# A minibinder for a Marinobacter DUF4123 protein

The target is a DUF4123 domain-containing protein from Marinobacter.

Target sequence: MVKTPEKLNRTRFLVLESQHKTPLLQELYQTAEAPSWLYLFADTEWQAYVEEGPVLLEAGQESEEYRWALKALKQGRLSGLILESPQGLDAVARWLRERLTVNIGGHRQGLLRFYDPLIWDRLEPKTNAHAEVLERVIYWHGKPGQQRWMTTENPEPIAMSPVPALNEQQWSALNAVSA

Starting binder: MKKKKYKWGLLEFRKKEDDDDDDDDDDYEYEVTLKLIDVEKDEFIEPIKIYLKNKKELTKFLKKLIKDYREIEFDD

In silico complex, binder last:
């Protein structure tokens, strides 16, 4: 089957954190004239930390900001995930924001950085019972010198899903101390 | 000198519930727990707990943690 030009020019979303004090927004605006992005922690329980948290960037695959982001991820100056979804920026943002907070019981709340490549890889979020809004997640991951682009696929994305509780396997992946 | 690197993916906190702890010197309002992964071994270590006096100190600490200390280094 032959890919069409439209598939080569699909919009992607990137959840990005600065590494090693990289001035992310400064570099973004030096690279792109009018980038489309938002603070992920805005309008969440983590509002007080909005400027310290990650950004969500919408970028076409042939855009300068996308190429900059890929290079920065491979260089380790940024960390994060590349996302594909048939939904728009606001819908993707809402889905991500709803998954930042984990309620642990005993009046504990937690911030889950599922958008870190190491954490994402440990969560193995390829749940067959899930209705997820994301078609594909791409991340740069591996031991130093052995990193490669990893992919999580969801062939049947939906427009919106309820916020799932972490299942027992995901909890184990976040709390694994051998019993 | 060799440094070990740890990363947190889950940060938990709670407000202290009351009552009599047996120790007068423990004057804290918030407890933060970090679930740390040894970056080289890809294994969890024992969680670290941090105790903070009040909301102001909690906010200041979390800002630093989220901004600058997503990875933490310790000397070997």
């Amino acid at each position: 089957m032959v890919k069409t030009p439209e598939k080569l020019n699909r919009t992607r979303f990137l959840v990005l954190e600065s590494q090693h004090k990289t001035p992310l927004l400064q570099e973004l605006y030096q690279t792109a004239e009018a980038p489309s992005w938002l603070y992920l922690f805005a309008d969440t329980e983590w509002q007080a930390y909005v400027e310290e948290g990650p950004v969500l960037l919408e970028a076409g695959q042939e855009s300068e900001e996308y190429r900059w982001a890929l290079k920065a991820l491979k260089q380790g100056r940024l960390s994060g995930l590349i996302l594909e979804s048939p939904q728009g920026l606001d819908a993707v943002a809402r889905w991500l924001r709803e998954r930042l907070t984990v309620n642990i019981g005993g009046h504990r709340q937690g911030l889950l950085r599922f958008y870190d490549p190491l954490i994402w890889d440990r969560l193995e979020p390829k749940t067959n019972a899930h209705a997820e809004v994301l078609e594909r997640v791409i991340y740069w991951h591996g031991k130093p010198g052995q990193q490669r682009w990893m992919t999580t696929e969801n062939p049947e994305p939906i427009a919106m899903s309820p916020v799932p509780a972490l299942n027992e396997q995901q909890w184990s992946a976040l709390n694994a101390v051998s019993a | 000198m060799k440094k070990k690197k740890y990363k947190w993916g889950l940060l938990e906190f709670r407000k202290k519930e009351d009552d009599d702890d047996d120790d007068d010197d423990d004057d804290y309002e918030y407890e933060v727990t970090l679930k740390l992964i040894d970056v080289e071994k890809d294994e969890f270590i024992e969680p670290i707990k941090i105790y903070l006096k009040n909301k102001k100190e909690l906010t200041k600490f979390l800002k630093k943690l989220i901004k600058d200390y997503r990875e933490i280094e310790f000397d070997d």

Every structure and outcome here is computed by a predictive model rather than measured.

## The first strand and its neighbors

The binder swaps Leu11Val + Glu12Thr are predicted to stabilize the complex. Both lie in the first strand, which pairs with a target strand. Val11 keeps the backbone hydrogen bond to target Leu111 but gives up leucine's side-chain contact. Glu12 touched target Ile104 and formed a salt bridge with Arg108; Thr12 instead hydrogen-bonds to Arg108 and rests against it and Gly110. Both new residues are beta-branched, which may suit the strand. This variant becomes the parent sequence.

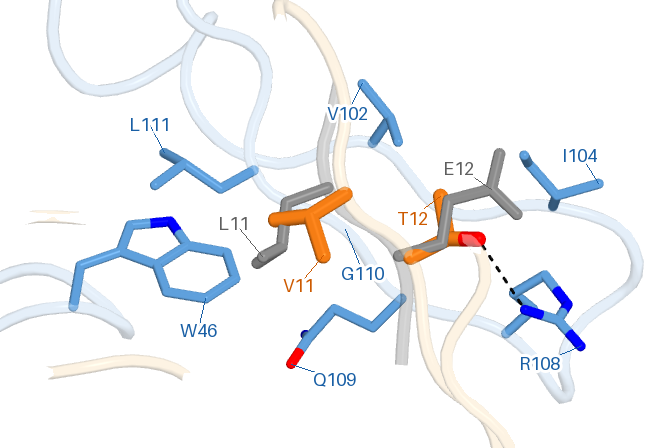
Leu11Val + Glu12Thr near target Arg108, Gly110 and Leu111, with old side chains gray, new ones orange and target residues blue. These views use one predicted model apiece and draw its polar contacts as dashes; the text counts only contacts that most of the models share.

With Lys7Ala + Phe13Tyr, the modelled interaction is about as strong as before. Ala7 loses the salt bridge to target Asp116 and only grazes Leu118. Tyr13 retains phenylalanine's contacts with target Trp46 and Gln109 and adds a hydrogen bond to Gln109. The changes may offset each other, or both may matter little. The parent sequence stays.

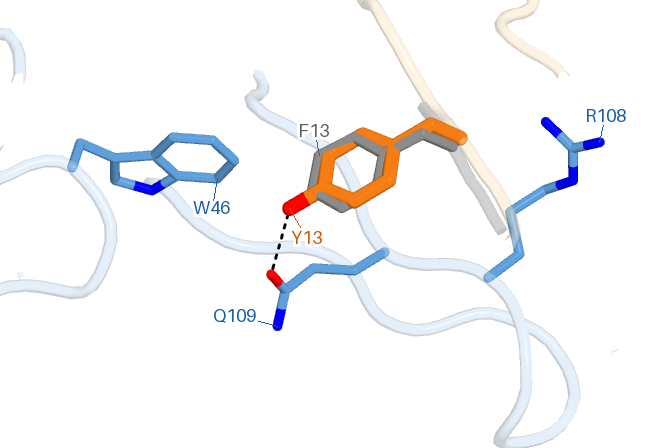
Phe13Tyr beside target Trp46 and Gln109.

Gly9Ala + Asp42Gln + Thr59Lys is predicted to boost binding. Ala9 keeps the backbone pairing with target Arg113, and its methyl group reaches Ile119. In the third strand, Gln42 removes a negative charge near target Asp121, preserves the backbone hydrogen bond to Arg122 and gains contact with Leu118. In the helix, Lys59 has less contact with target Tyr49 than threonine had. Added nonpolar contact and relieved repulsion are plausible causes, though neither is isolated. All three swaps join the parent sequence.

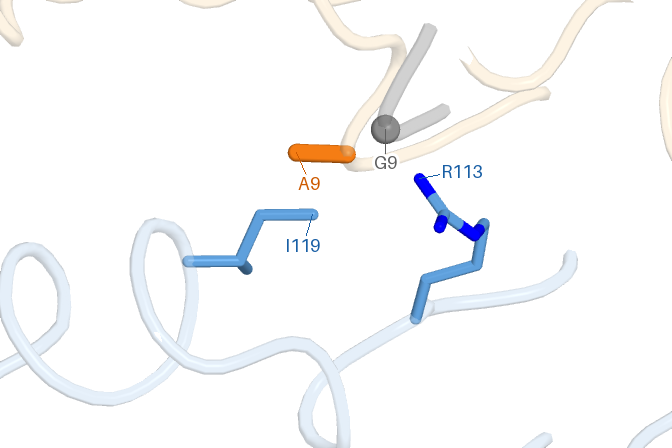
Gly9Ala next to target Arg113 and Ile119.

Trp8Leu + Phe13Tyr + Asp68Asn is less likely to bind, by the model, and is set aside. Leu8 still holds target Arg113 but no longer reaches Leu111, which the broad tryptophan ring covered. Tyr13 gains its hydrogen bond to Gln109 but here loses Trp46, while position 68 gives up only a faint contact with target Lys21. The reduced nonpolar coverage may explain the decline.

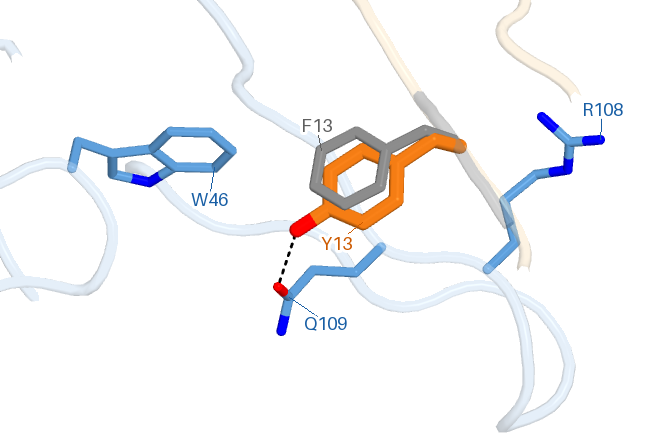
Phe13Tyr with target Trp46, Arg108 and Gln109.

Phe13Tyr + Thr33Ile + Ile37Leu leaves predicted binding essentially unchanged. Tyr13 again adds a hydrogen bond to target Gln109. In the second strand, Ile33 trades threonine's hydrogen bond to target Arg108 for nonpolar contact, and Leu37 meets the same Leu118, Ile119 and Arg122 as isoleucine. These exchanges appear roughly even, and none is kept.

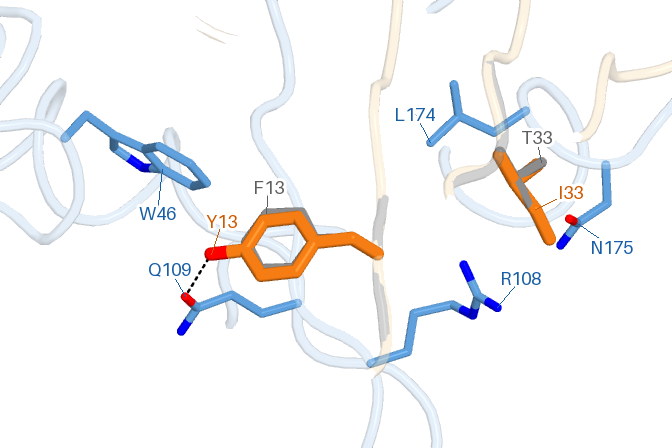
Phe13Tyr + Thr33Ile near target Trp46, Arg108 and Gln109.

The model finds Phe13Tyr + Asp23Pro about as likely to bind as the parent sequence, which stays. Loop position 23 has no stable contact with the target as either residue, so this comes close to testing Tyr13 alone. Its extra hydrogen bond to target Gln109 seems to add little, perhaps because both groups could otherwise bond with water.

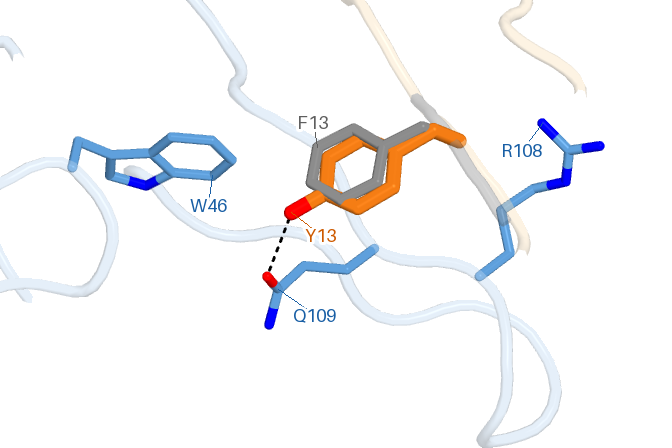
Phe13Tyr alongside target Trp46 and Gln109.

Ala9Tyr + Leu10Phe + Thr12Ile is predicted to destabilize the complex severely and is dropped. Tyr9 extends to target Leu174, and Phe10 adds Ile104, Gly110, Leu111 and Trp171 to leucine's contacts with Val102 and Leu112. However, Ile12 cannot make threonine's hydrogen bond to target Arg108, and binder Glu31 and Thr33 lose their polar links to that arginine too. The larger side chains may crowd the paired strands, so touching more residues need not mean fitting better.

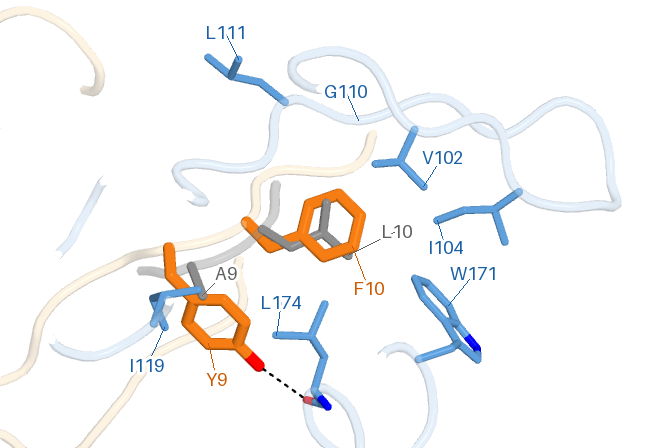
Ala9Tyr + Leu10Phe among target Val102, Ile104, Ile119, Trp171 and Leu174.

## The helix and the strand's flanks

Glu46Asp + Lys49Arg + Ile66Asn has no clear effect on the modelled interaction and is not kept. Binder positions 46 and 49 make little or no target contact before or after. In the helix, Ile66 lay against target Phe41, Tyr49, Glu52 and Leu111, whereas Asn66 touches only Glu52. Binder Lys63 also loses its salt bridge to Glu52. The contacts do not explain why these losses cost so little.

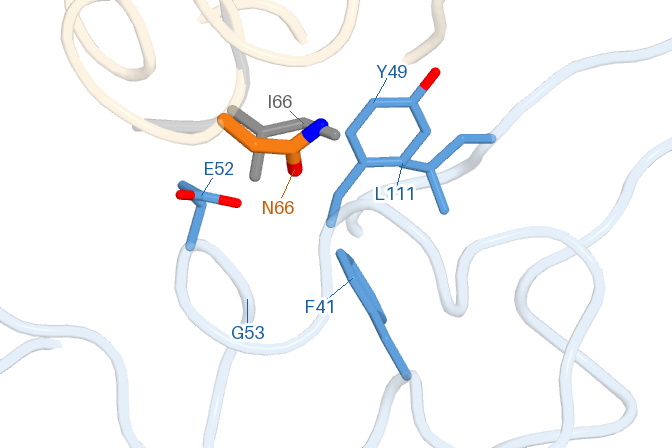
Ile66Asn facing target Phe41, Tyr49, Glu52 and Leu111.

The modelled interaction gets weaker with Lys7Asn + Val11Leu + Arg14Leu, so the parent sequence stands. Asn7 replaces the salt bridge to target Asp116 with hydrogen bonds to Asp116 and Arg113. Leu11 keeps its backbone pairing, and Leu14 touches target His107 and Arg108 while removing a like charge beside the latter. Elsewhere, binder Arg70 loses its links to target Glu17 and Ser18. Since Ala7 was tolerated, losing the Lys7 salt bridge is probably not the whole explanation.

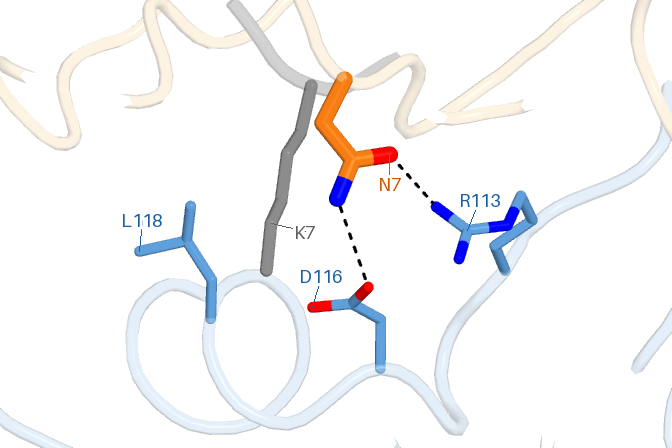
Lys7Asn near target Arg113, Asp116 and Leu118.

Predicted binding holds steady with Glu31Gln + Lys59Gln + Leu62Ile, and the swaps are not adopted. In the second strand, Gln31 turns the salt bridge with target Arg108 into a hydrogen bond, suggesting that a neutral polar partner can suffice. In the helix, position 59 still only brushes target Tyr49, and Ile62 rests against that ring as leucine did.

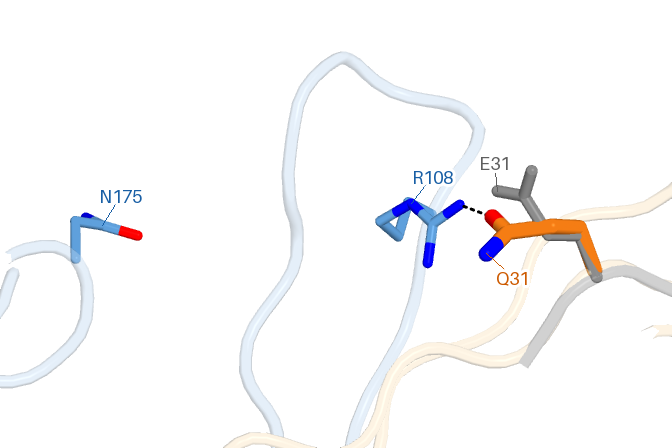
Glu31Gln beside target Arg108 and Asn175.

## Around target Arg108 and Leu118

Leu10Tyr + Thr12Ser + Lys67His is predicted to diminish binding and is discarded. Tyr10 keeps target Leu112 but leaves Val102 for Ile104 and Leu174. Ser12, lacking threonine's methyl group, only skims Arg108 and Gly110 and makes no hydrogen bond to the arginine; binder Thr33 loses its bond there as well. His67 touches target Glu52 as lysine did. A poorer fit at positions 10 and 12 is the likely cause.

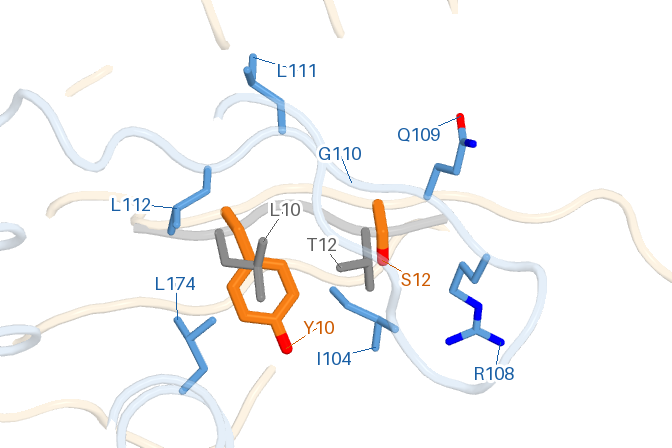
Leu10Tyr + Thr12Ser with target Ile104, Arg108, Gly110, Leu112 and Leu174.

By the model, Phe13Ser + Val39Phe + Glu43Tyr makes binding less likely, and it is not kept. Ser13 preserves the backbone bond to target Gln109 but loses the ring's contacts with Gln109 and Trp46. Binder Thr12 and Thr33 both lose their hydrogen bonds to Arg108. Loop residue 39 remains marginal, and Tyr43, in the third strand, picks up target Ser178. The ring at position 13 may help seat this end of the strand.

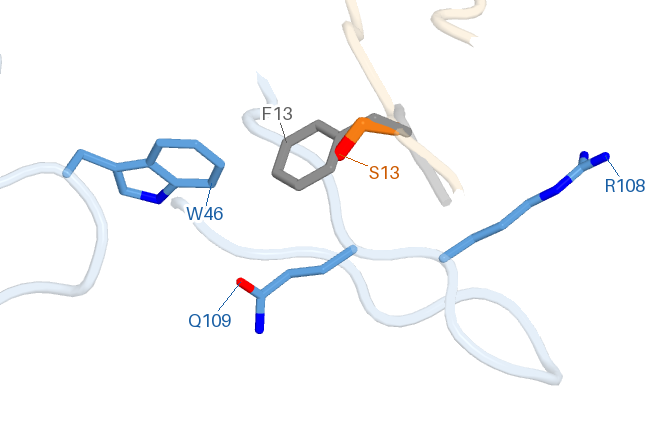
Phe13Ser opposite target Trp46 and Gln109.

Phe13Pro + Ile37Gln is predicted to destabilize the complex, leaving the parent sequence in place. Proline has no amide hydrogen to donate; the backbone bond to target Gln109 disappears and little contact with Trp46 remains. Binder Thr12 and Glu31 also lose their links to Arg108. Gln37 gives up target Arg122 but still touches Leu118 and Ile119, adding a hydrogen bond to the Leu118 backbone. Disrupted strand pairing seems the likelier cause.

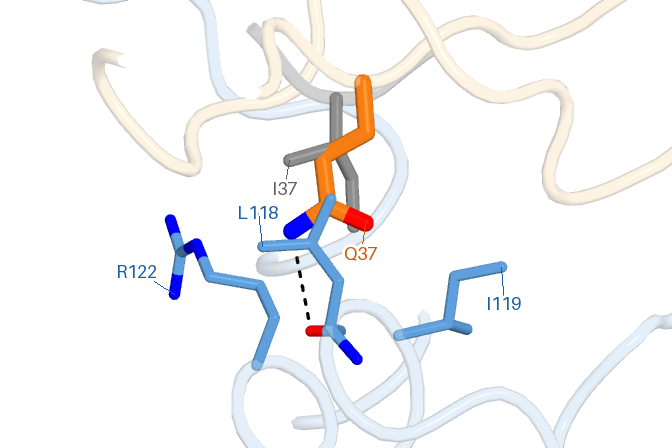
Ile37Gln against target Leu118, Ile119 and Arg122.

With Glu17Asn + Ile37Asn + Glu46Lys, the complex is predicted to be about equally stable, and the parent sequence is retained. Asn37 touches target Leu118 but loses Ile119 and Arg122. In the binder's loops, position 17 loses a faint contact with target His107 and Lys46 gains one with Val177. Position 37 apparently tolerates a polar residue, which points further toward proline as the problem in the previous variant.

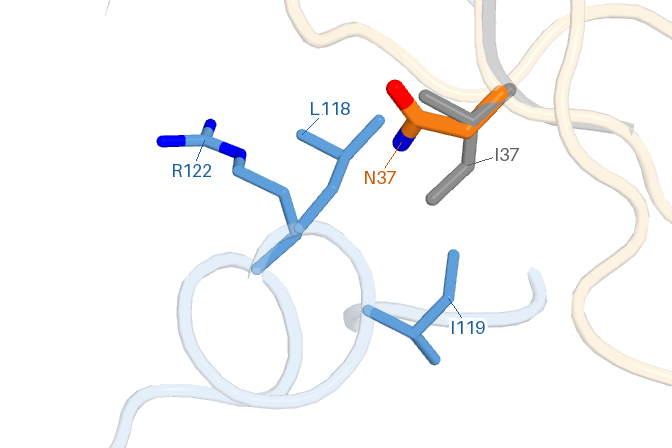
Ile37Asn near target Leu118, Ile119 and Arg122.

For Leu10Lys + Lys59Arg + Lys67Gln, the modelled interaction weakens, and the variant is dropped. The helix swaps leave their contacts with target Tyr49 and Glu52 much as they were. Lys10 keeps target Leu112 but loses Val102, bringing a charge into a nonpolar site. Binder Thr12 loses its hydrogen bond to Arg108, and Phe13 slips off Trp46. As with the aromatic replacements, a substitute for Leu10 may be unsettling the strand.

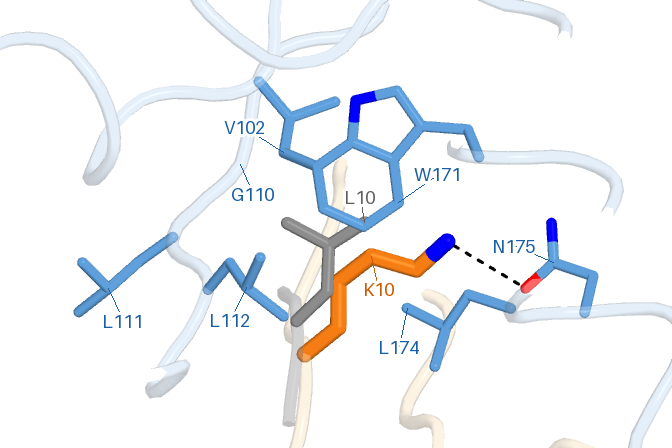
Leu10Lys among target Val102, Leu112, Trp171 and Leu174.

Lys15Ile + Glu31Trp + Glu43Gly is predicted to diminish binding sharply and is not carried forward. Lys15 only grazed target His107, whereas Ile15 touches Arg108 and makes a backbone hydrogen bond to it. Trp31 loses the salt bridge to Arg108 with no stable contact in return, and binder Thr12 no longer rests against that arginine. Gly43 stays peripheral but may loosen the third strand. Unlike glutamine, tryptophan leaves Arg108 without a polar partner at position 31, which may contribute to the drop.

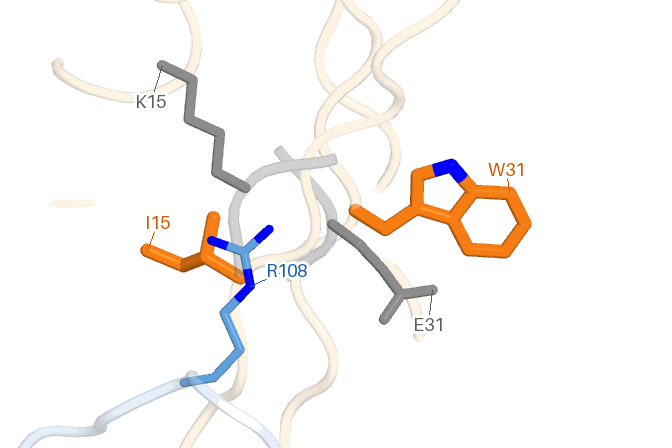
Lys15Ile + Glu31Trp around target Arg108, with the old binder laid onto the new pose.

Phe13Tyr + Lys35His makes no appreciable difference to predicted binding and is not kept. Tyr13 once more hydrogen-bonds to target Gln109. In the second strand, His35 bonds to the backbone of target Leu174, which lysine scarcely reached. Meanwhile, binder Lys63 loses its salt bridge to target Glu52, so gains and losses may cancel.

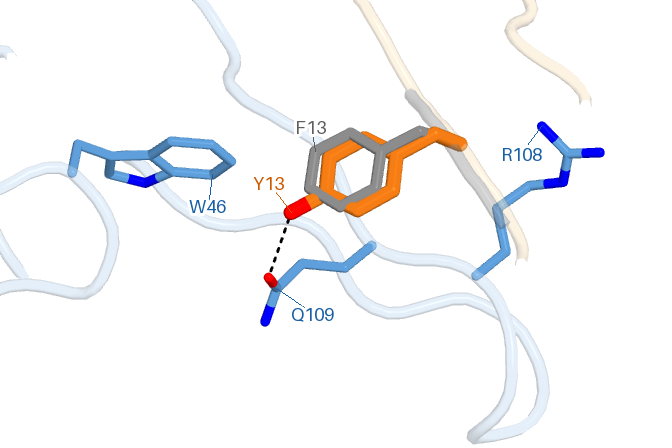
Phe13Tyr next to target Trp46, Arg108 and Gln109.

## What the target favors

The best design carries Gly9Ala + Leu11Val + Glu12Thr + Asp42Gln + Thr59Lys. Its interface is confidently modelled, and it is predicted to bind better than the starting binder.

Final binder: MKKKKYKWALVTFRKKEDDDDDDDDDDYEYEVTLKLIDVEKQEFIEPIKIYLKNKKELKKFLKKLIKDYREIEFDD

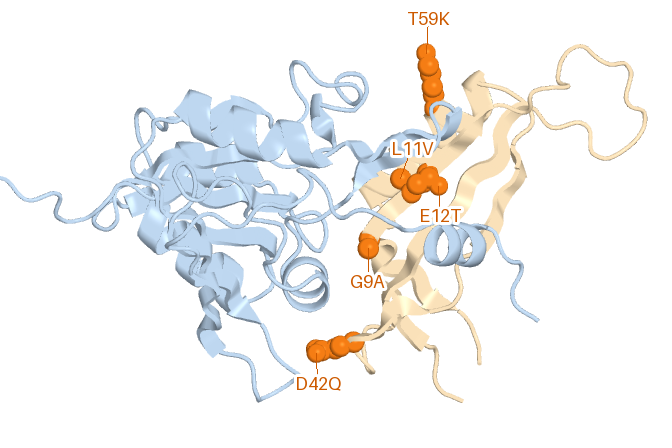
The whole final complex, with the target pale blue, the binder pale orange and side chains that differ from the start as orange spheres.

The predictions favor a binder strand that pairs with target Gln109, Leu111 and Arg113 through the backbones of positions 13, 11 and 9. Its preferred side chains are a broad ring at 8, a small residue at 9, leucine at 10 against target Val102 and Leu112, beta-branched valine and threonine at 11 and 12, and phenylalanine or tyrosine at 13 against target Trp46. These preferences are inferred from combined swaps.

Target Arg108 appears to want polar partners, supplied by binder Thr12, Thr33 and glutamate or glutamine at 31, although Thr33 can give way to isoleucine. A neutral residue at 42 seems to suit the vicinity of target Asp121. Binder position 37 and the helix face toward target Tyr49 and Glu52 are more forgiving.

The predictions argue against combining bulky residues at 9 and 10, placing a ring or charge at 10, putting serine or proline at 13, and stripping Arg108 of its polar partners. Extra contacts bring no predicted benefit when that central fit is disturbed.